An exposed β-strand edge poses a double chemical problem: a binder must satisfy its backbone hydrogen bonds while accommodating the mixed polar and nonpolar side chains on either face. The target here, UPF0367 protein CBM981_3131 from Synechococcales, offered such an edge beside a helix.

Target sequence: MGANPVAAMYIVELSLKLSPMPVAVQRKELTDAQSLYATVRQALEGEGPKVLELTCEKEADKKVSLLTSEVVAVQMYEKSASASSGKRPGFSFDS

Starting minibinder, 67 residues: GEIVVYLLKEFADRNRPRFEAHVRAARRAGFPAREVGHVIRVRYASEEGDERYRREFRRLLAELLAQ

Predicted starting complex, target first:
Amino acid sequence: MGANPVAAMYIVELSLKLSPMPVAVQRKELTDAQSLYATVRQALEGEGPKVLELTCEKEADKKVSLLTSEVVAVQMYEKSASASSGKRPGFSFDS
Amino acid sequence: GEIVVYLLKEFADRNRPRFEAHVRAARRAGFPAREVGHVIRVRYASEEGDERYRREFRRLLAELLAQ
Repeated sequence: MGANPVAAMYIVELSLKLSPMPVAVQRKELTDAQSLYATVRQALEGEGPKVLELTCEKEADKKVSLLTSEVVAVQMYEKSASASSGKRPGFSFDS
Repeated sequence: GEIVVYLLKEFADRNRPRFEAHVRAARRAGFPAREVGHVIRVRYASEEGDERYRREFRRLLAELLAQ
């Protein structure tokens, strides 16, 4: 039915060559997120499918298809369901 | 928690000084961070730290993809 508001969410986020907006999907279980991350990484290494079909457990009726060649990075991380509002200055990678 | 980033090899190689600077800046800010090949691993103790790291990484990517 809907999202499970108690469970932590695991994000797999793909950064794209031709769009500044990344594509992100959620998984309720860490092992499911790890499996998706590994699938994307394997495809980027040339050992996987040329088309990636992504679904999101929070938005069950959503499906995104991407060309593997459009992806430049894949990230995996945990996110609290109750995301903070924050702008948090004070951290710069250029220094 | 931990953020794991895998970068496409060509993209990582083309922009290596920027990604190396990114890892150094993260370490200077107190995040245990390392880069091995095309993989960056960053550990964080709080959700605020995680959000800061992700924001800066997205900003870096946007700059690199716009050039």

All structures and effects on binding were computed rather than measured.

In the starting model, binder V4, Y6 and L8 made backbone hydrogen bonds with target M76, V74 and V72, respectively. Binder Y6 also reached the target's helix, while the binder's second helix lay across target Q75 and Y77. Each variant was built on, and compared with, the best design up to that point, called the working design. Positions refer to the binder.

## Position 9

The first variant changed K to P at position 9, in the first helix, where lysine had no steady target contact. With this replacement, the binder was predicted to bind more tightly, and it became the working design. Proline made no steady contact either, so contacts did not explain the gain. Its ring may have stiffened the start of the helix.

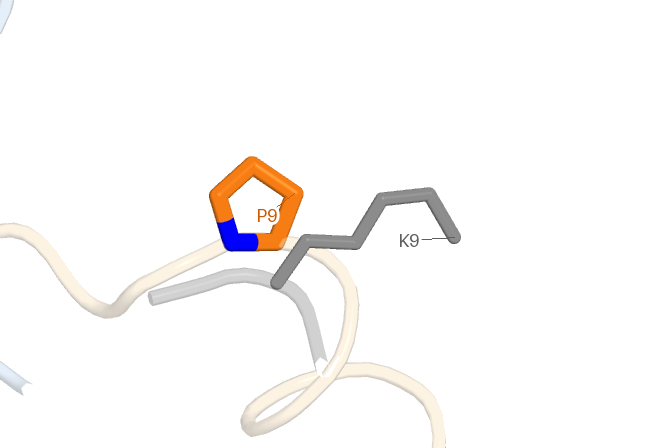
K to P at position 9, old side chain gray and new orange, with no target residue (blue in other close-ups) near enough to draw. Only one of the repeated predictions is pictured each time, with dashes for its possible hydrogen bonds; the text follows the consensus of the predictions, so the two can differ.

## Position 8

L to W at position 8 enlarged a loop residue that rested against target L44 and V72. In the presence of tryptophan, modelled binding appeared unaffected, and leucine stayed. The ring traded target L44 for K17 while the packing and backbone bond to V72 survived, perhaps an even exchange.

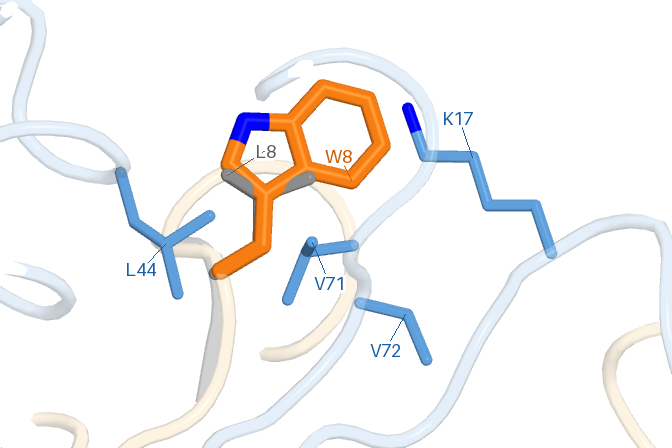
L to W at position 8, with target K17, L44, V71 and V72.

## Position 4

V to H at position 4 altered a first-strand residue that touched target Y37 and paired with the M76 backbone. The variant was predicted to bind about as strongly as the working design and was set aside. Histidine kept both interactions and also leaned on target M76. The binder shifted, bringing its first helix against target F93, but these additions yielded no evident advantage.

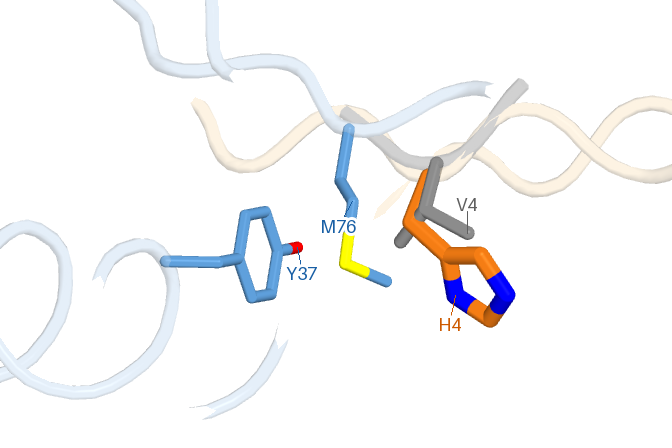
V to H at position 4, with target Y37 and M76.

## Position 2

E to W at position 2 replaced a first-strand glutamate that only grazed target M76, Y77 and E78. The computed verdict was neutral, and glutamate remained. Tryptophan settled against target L30 and M76, suggesting that extra nonpolar contact at this end of the strand mattered little.

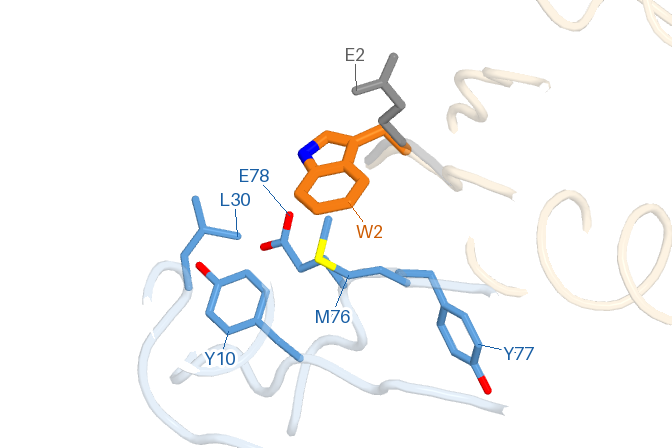
E to W at position 2, with target Y10, L30, M76, Y77 and E78.

## Positions 2 and 4

E to M at position 2 was combined with V to Q at position 4. The glutamate had skimmed target M76 to E78, and the valine had met Y37. The modelled complex held about as tightly as the working design's, so neither replacement was kept. Methionine remained peripheral, while glutamine added a hydrogen bond to target Y37 and retained the backbone pairing, probably the more important feature. At target Q75, binder I3 gained contact and F57 lost it.

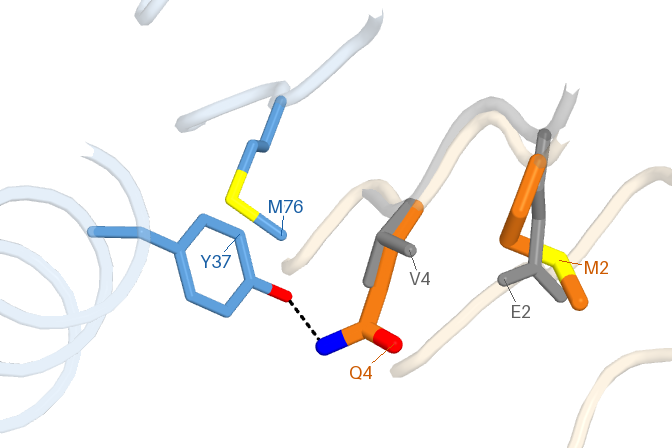
V to Q at position 4 and E to M at position 2, with target Y37 and M76.

## Positions 47 and 50

In the second helix, E to G at position 47 accompanied D to Y at position 50. The glutamate had brushed target S80, S82 and R88; the aspartate had no steady partner. Carrying both, the binder was expected to attach with similar firmness, and neither was adopted. Glycine made no lasting contact, whereas tyrosine touched target S80 and hydrogen-bonded to its backbone. The two effects may have been small or may have cancelled.

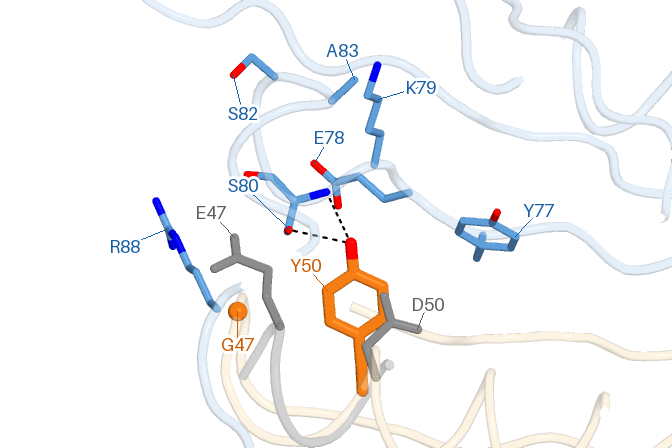
D to Y at position 50 and E to G at position 47, with target residues including Y77, S80, S82 and R88.

## Position 54

R to E at position 54 reversed the charge of a second-helix residue lying on target Y77. With glutamate, the binder was predicted to bind less tightly, so arginine stayed. The new side chain still met target Y77 but sat near the negatively charged E13, making repulsion a likely cause. Binder F57 also lost contact with target Q75.

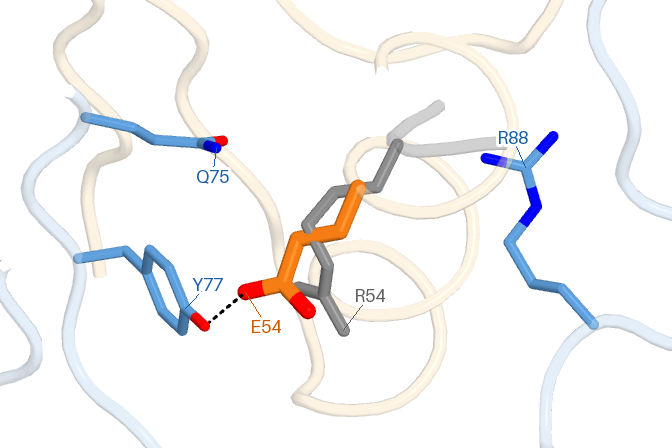
R to E at position 54, with target Q75, Y77 and R88.

## Positions 11 and 39

F to W at position 11, in the first helix, came with V to F at position 39, in the third strand. Binder F11 had rested on target V72, and V39 had scarcely reached target Y37 and R41. In their presence, the replacements diminished predicted binding, and both were dropped. Tryptophan still met target V72 and the new phenylalanine met R41, but the binder shifted. Its first helix gained contact with target F91, while its Y44 lost a hydrogen bond to the target's E78 backbone. Added bulk may have forced the movement, though neither replacement could be blamed alone.

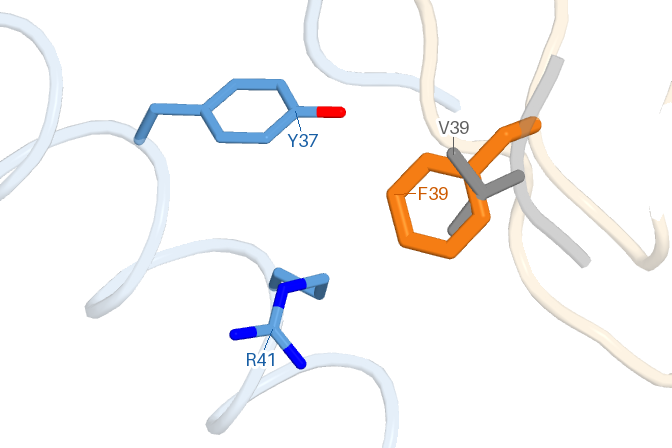
V to F at position 39, with target Y37 and R41.

## Position 51

E to Q at position 51 removed the charge from a second-helix residue that formed a salt bridge with target R88. Assessed in the model, the variant bound about as strongly as the working design, which was retained. Glutamine found no steady partner, suggesting that the bridge had contributed little, as is common for ion pairs exposed to water.

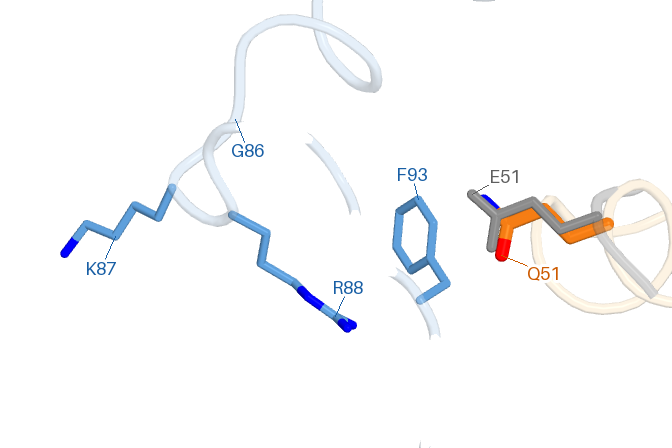
E to Q at position 51, with target G86, K87, R88 and F93.

## Position 4 revisited

V to T at position 4 put a hydroxyl on the strand residue beside target Y37. The predicted effect was neutral, and valine stayed. Threonine, similarly shaped, preserved that contact and the bond to the target's M76 backbone. As with histidine and glutamine, intact backbone pairing probably explained the tolerance.

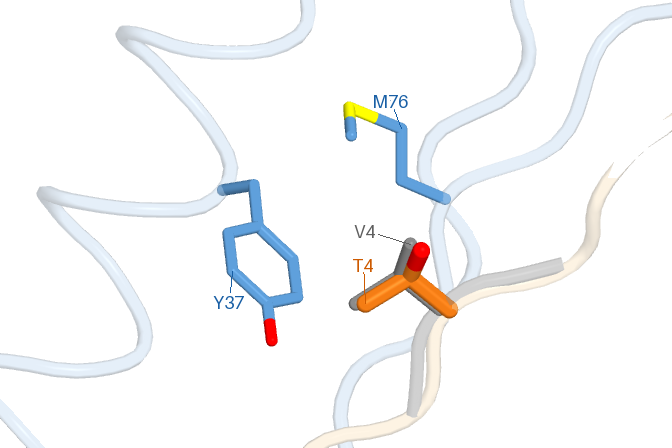
V to T at position 4, with target Y37 and M76.

## Position 39

V to T at position 39 made the same chemical change in the third strand, where valine lightly touched target Y37 and R41. The complex was predicted to hold more tightly, and this variant became the working design. Threonine merely grazed target Y37, so the contacts offered no clear explanation. A small polar group may have suited the surroundings of target R41.

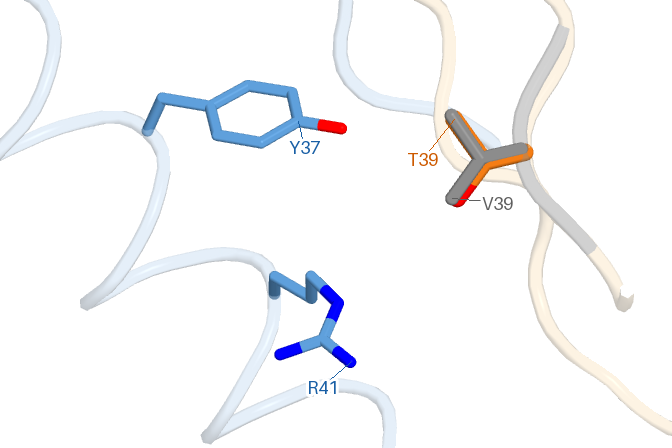
V to T at position 39, with target Y37 and R41.

## Position 11

F to L at position 11 removed the first-helix ring that lay against target V72. Carrying leucine, the binder was expected to attach less firmly, and phenylalanine was kept. Leucine hardly reached target V72, suggesting that it was too short. New contacts from binder V4, L61 and L65 to target M76, A73 and V72, respectively, did not compensate.

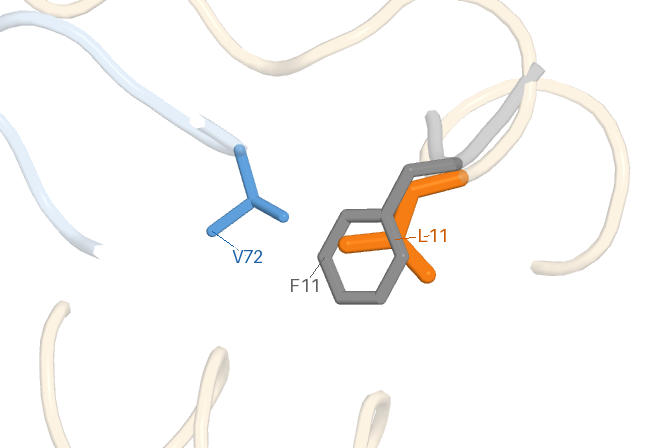
F to L at position 11, with target V72.

## Position 57

F to N at position 57 exchanged a second-helix ring resting on target Q75 for a small amide. With asparagine, the binder was predicted to bind far less tightly, and the replacement was rejected. The binder could not be placed reliably, so no new contacts could be read. The ring may have both covered the target's strand and braced the binder's own fold.

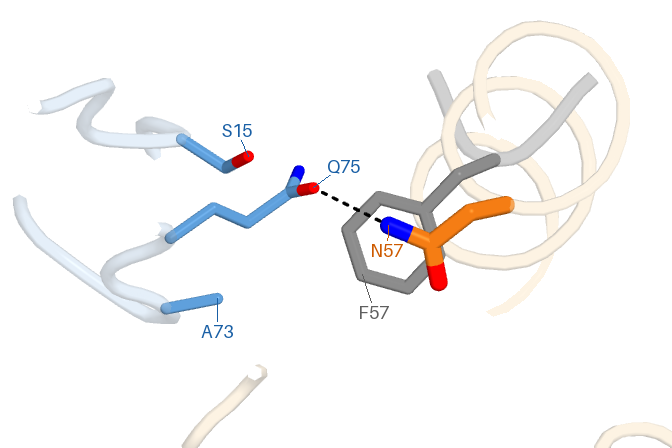
F to N at position 57, with target S15, A73 and Q75.

## Positions 5 and 50

V to T at position 5, in the first strand, was paired with D to L at position 50, in the second helix. Valine had contacted target Q75, while aspartate had skimmed Y77 and E78. In the presence of both replacements, modelled binding appeared enhanced, and both entered the working design. Threonine added a hydrogen bond to target Q75, and leucine lay against Y77. Binder I3 also reached target Q75 and binder R54 formed a salt bridge with target E13, although binder Y6 lost its packing against target V74. Matching a hydroxyl to an amide and a hydrocarbon to a ring could each have helped, but their contributions were not separated.

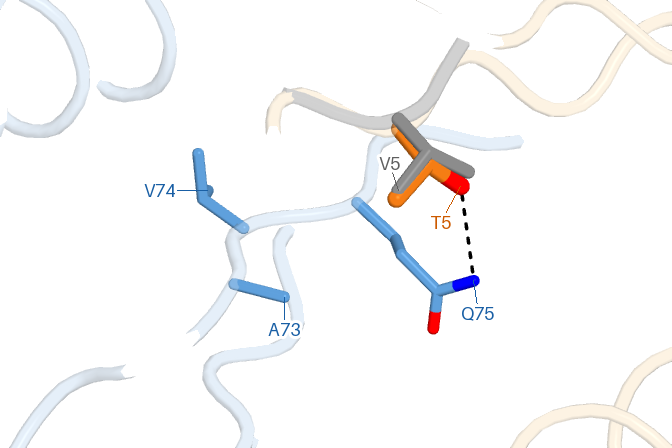
V to T at position 5, with target A73, V74 and Q75.

## Position 31

F to Y at position 31 modified a loop residue with no stable target contact in the working design. The variant's computed binding was about as strong, and phenylalanine stayed. Tyrosine likewise found no partner, which probably explained the indifference.

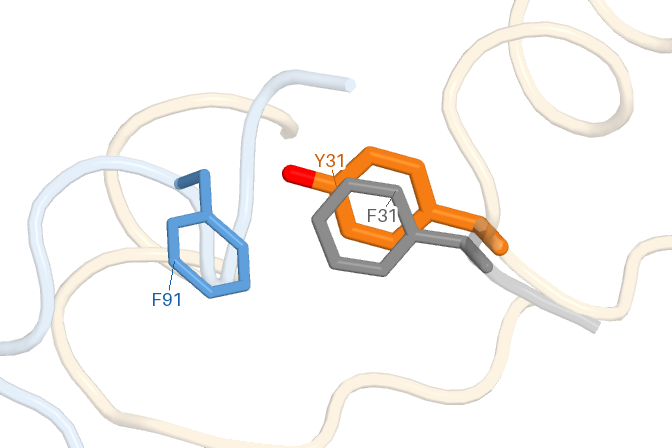
F to Y at position 31, with target F91.

## Position 47

E to T at position 47 replaced a second-helix glutamate that by then formed a salt bridge with target K79. The verdict on predicted binding was neutral, and glutamate remained. Threonine only brushed target A83, S85 and R88, so this bridge also seemed dispensable.

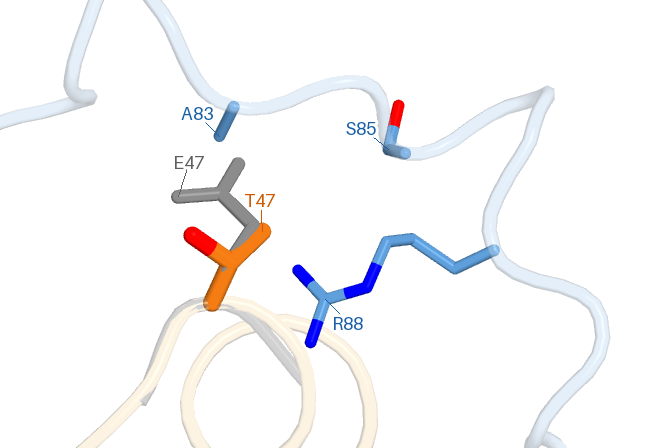
E to T at position 47, with the old binder laid onto the new pose, beside target A83, S85 and R88.

## Positions 7 and 52

L to I at position 7, in the first strand, accompanied R to K at position 52, in the second helix. Leucine had grazed target V72 and A73, while arginine had no steady contact. The complex was predicted to hold about as tightly as before, and neither replacement was adopted. Contacts were unchanged, plausibly because both replacements preserved the chemistry of marginal residues.

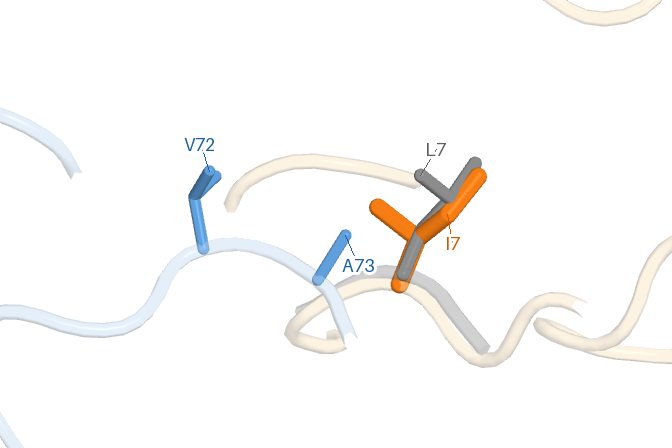
L to I at position 7, with target V72 and A73.

## What the predictions favored

The best design carried K to P at position 9, V to T at positions 5 and 39, and D to L at position 50. Its predicted binding was far better than that of the start, and its interface was modelled with confidence.

Final sequence: GEIVTYLLPEFADRNRPRFEAHVRAARRAGFPAREVGHTIRVRYASEEGLERYRREFRRLLAELLAQ

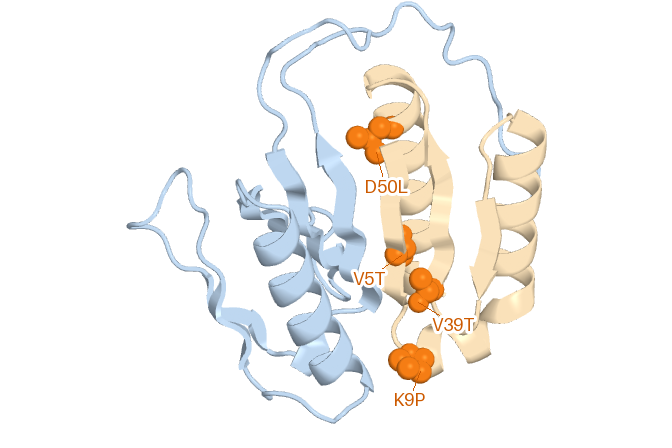
The whole final complex, target pale blue and binder pale orange, with side chains that differ from the start as orange spheres.

The predictions favored a binder that extended the target's sheet through backbone bonds at positions 4, 6 and 8, with some side-chain freedom at 4 and 8. Binder Y6, never varied, lay against the target's helix and hydrogen-bonded to its E45. Around this strand, phenylalanine was preferred at position 11, against target V72, and especially at position 57, over target A73 and Q75. Arginine suited position 54, where it met target Y77 and complemented the charge of E13.

Threonine at position 5, bonded to target Q75, and leucine at position 50, on target Y77, were favored as a pair. Proline suited position 9, and threonine suited position 39, where it hydrogen-bonded to target R41 in the final model. Extra packing at position 2 and salt bridges at 47 and 51 seemed to matter little. The predictions argued against a negative charge at position 54, a small polar residue at 57, a shorter aliphatic side chain at 11, and enlarging 11 and 39 together.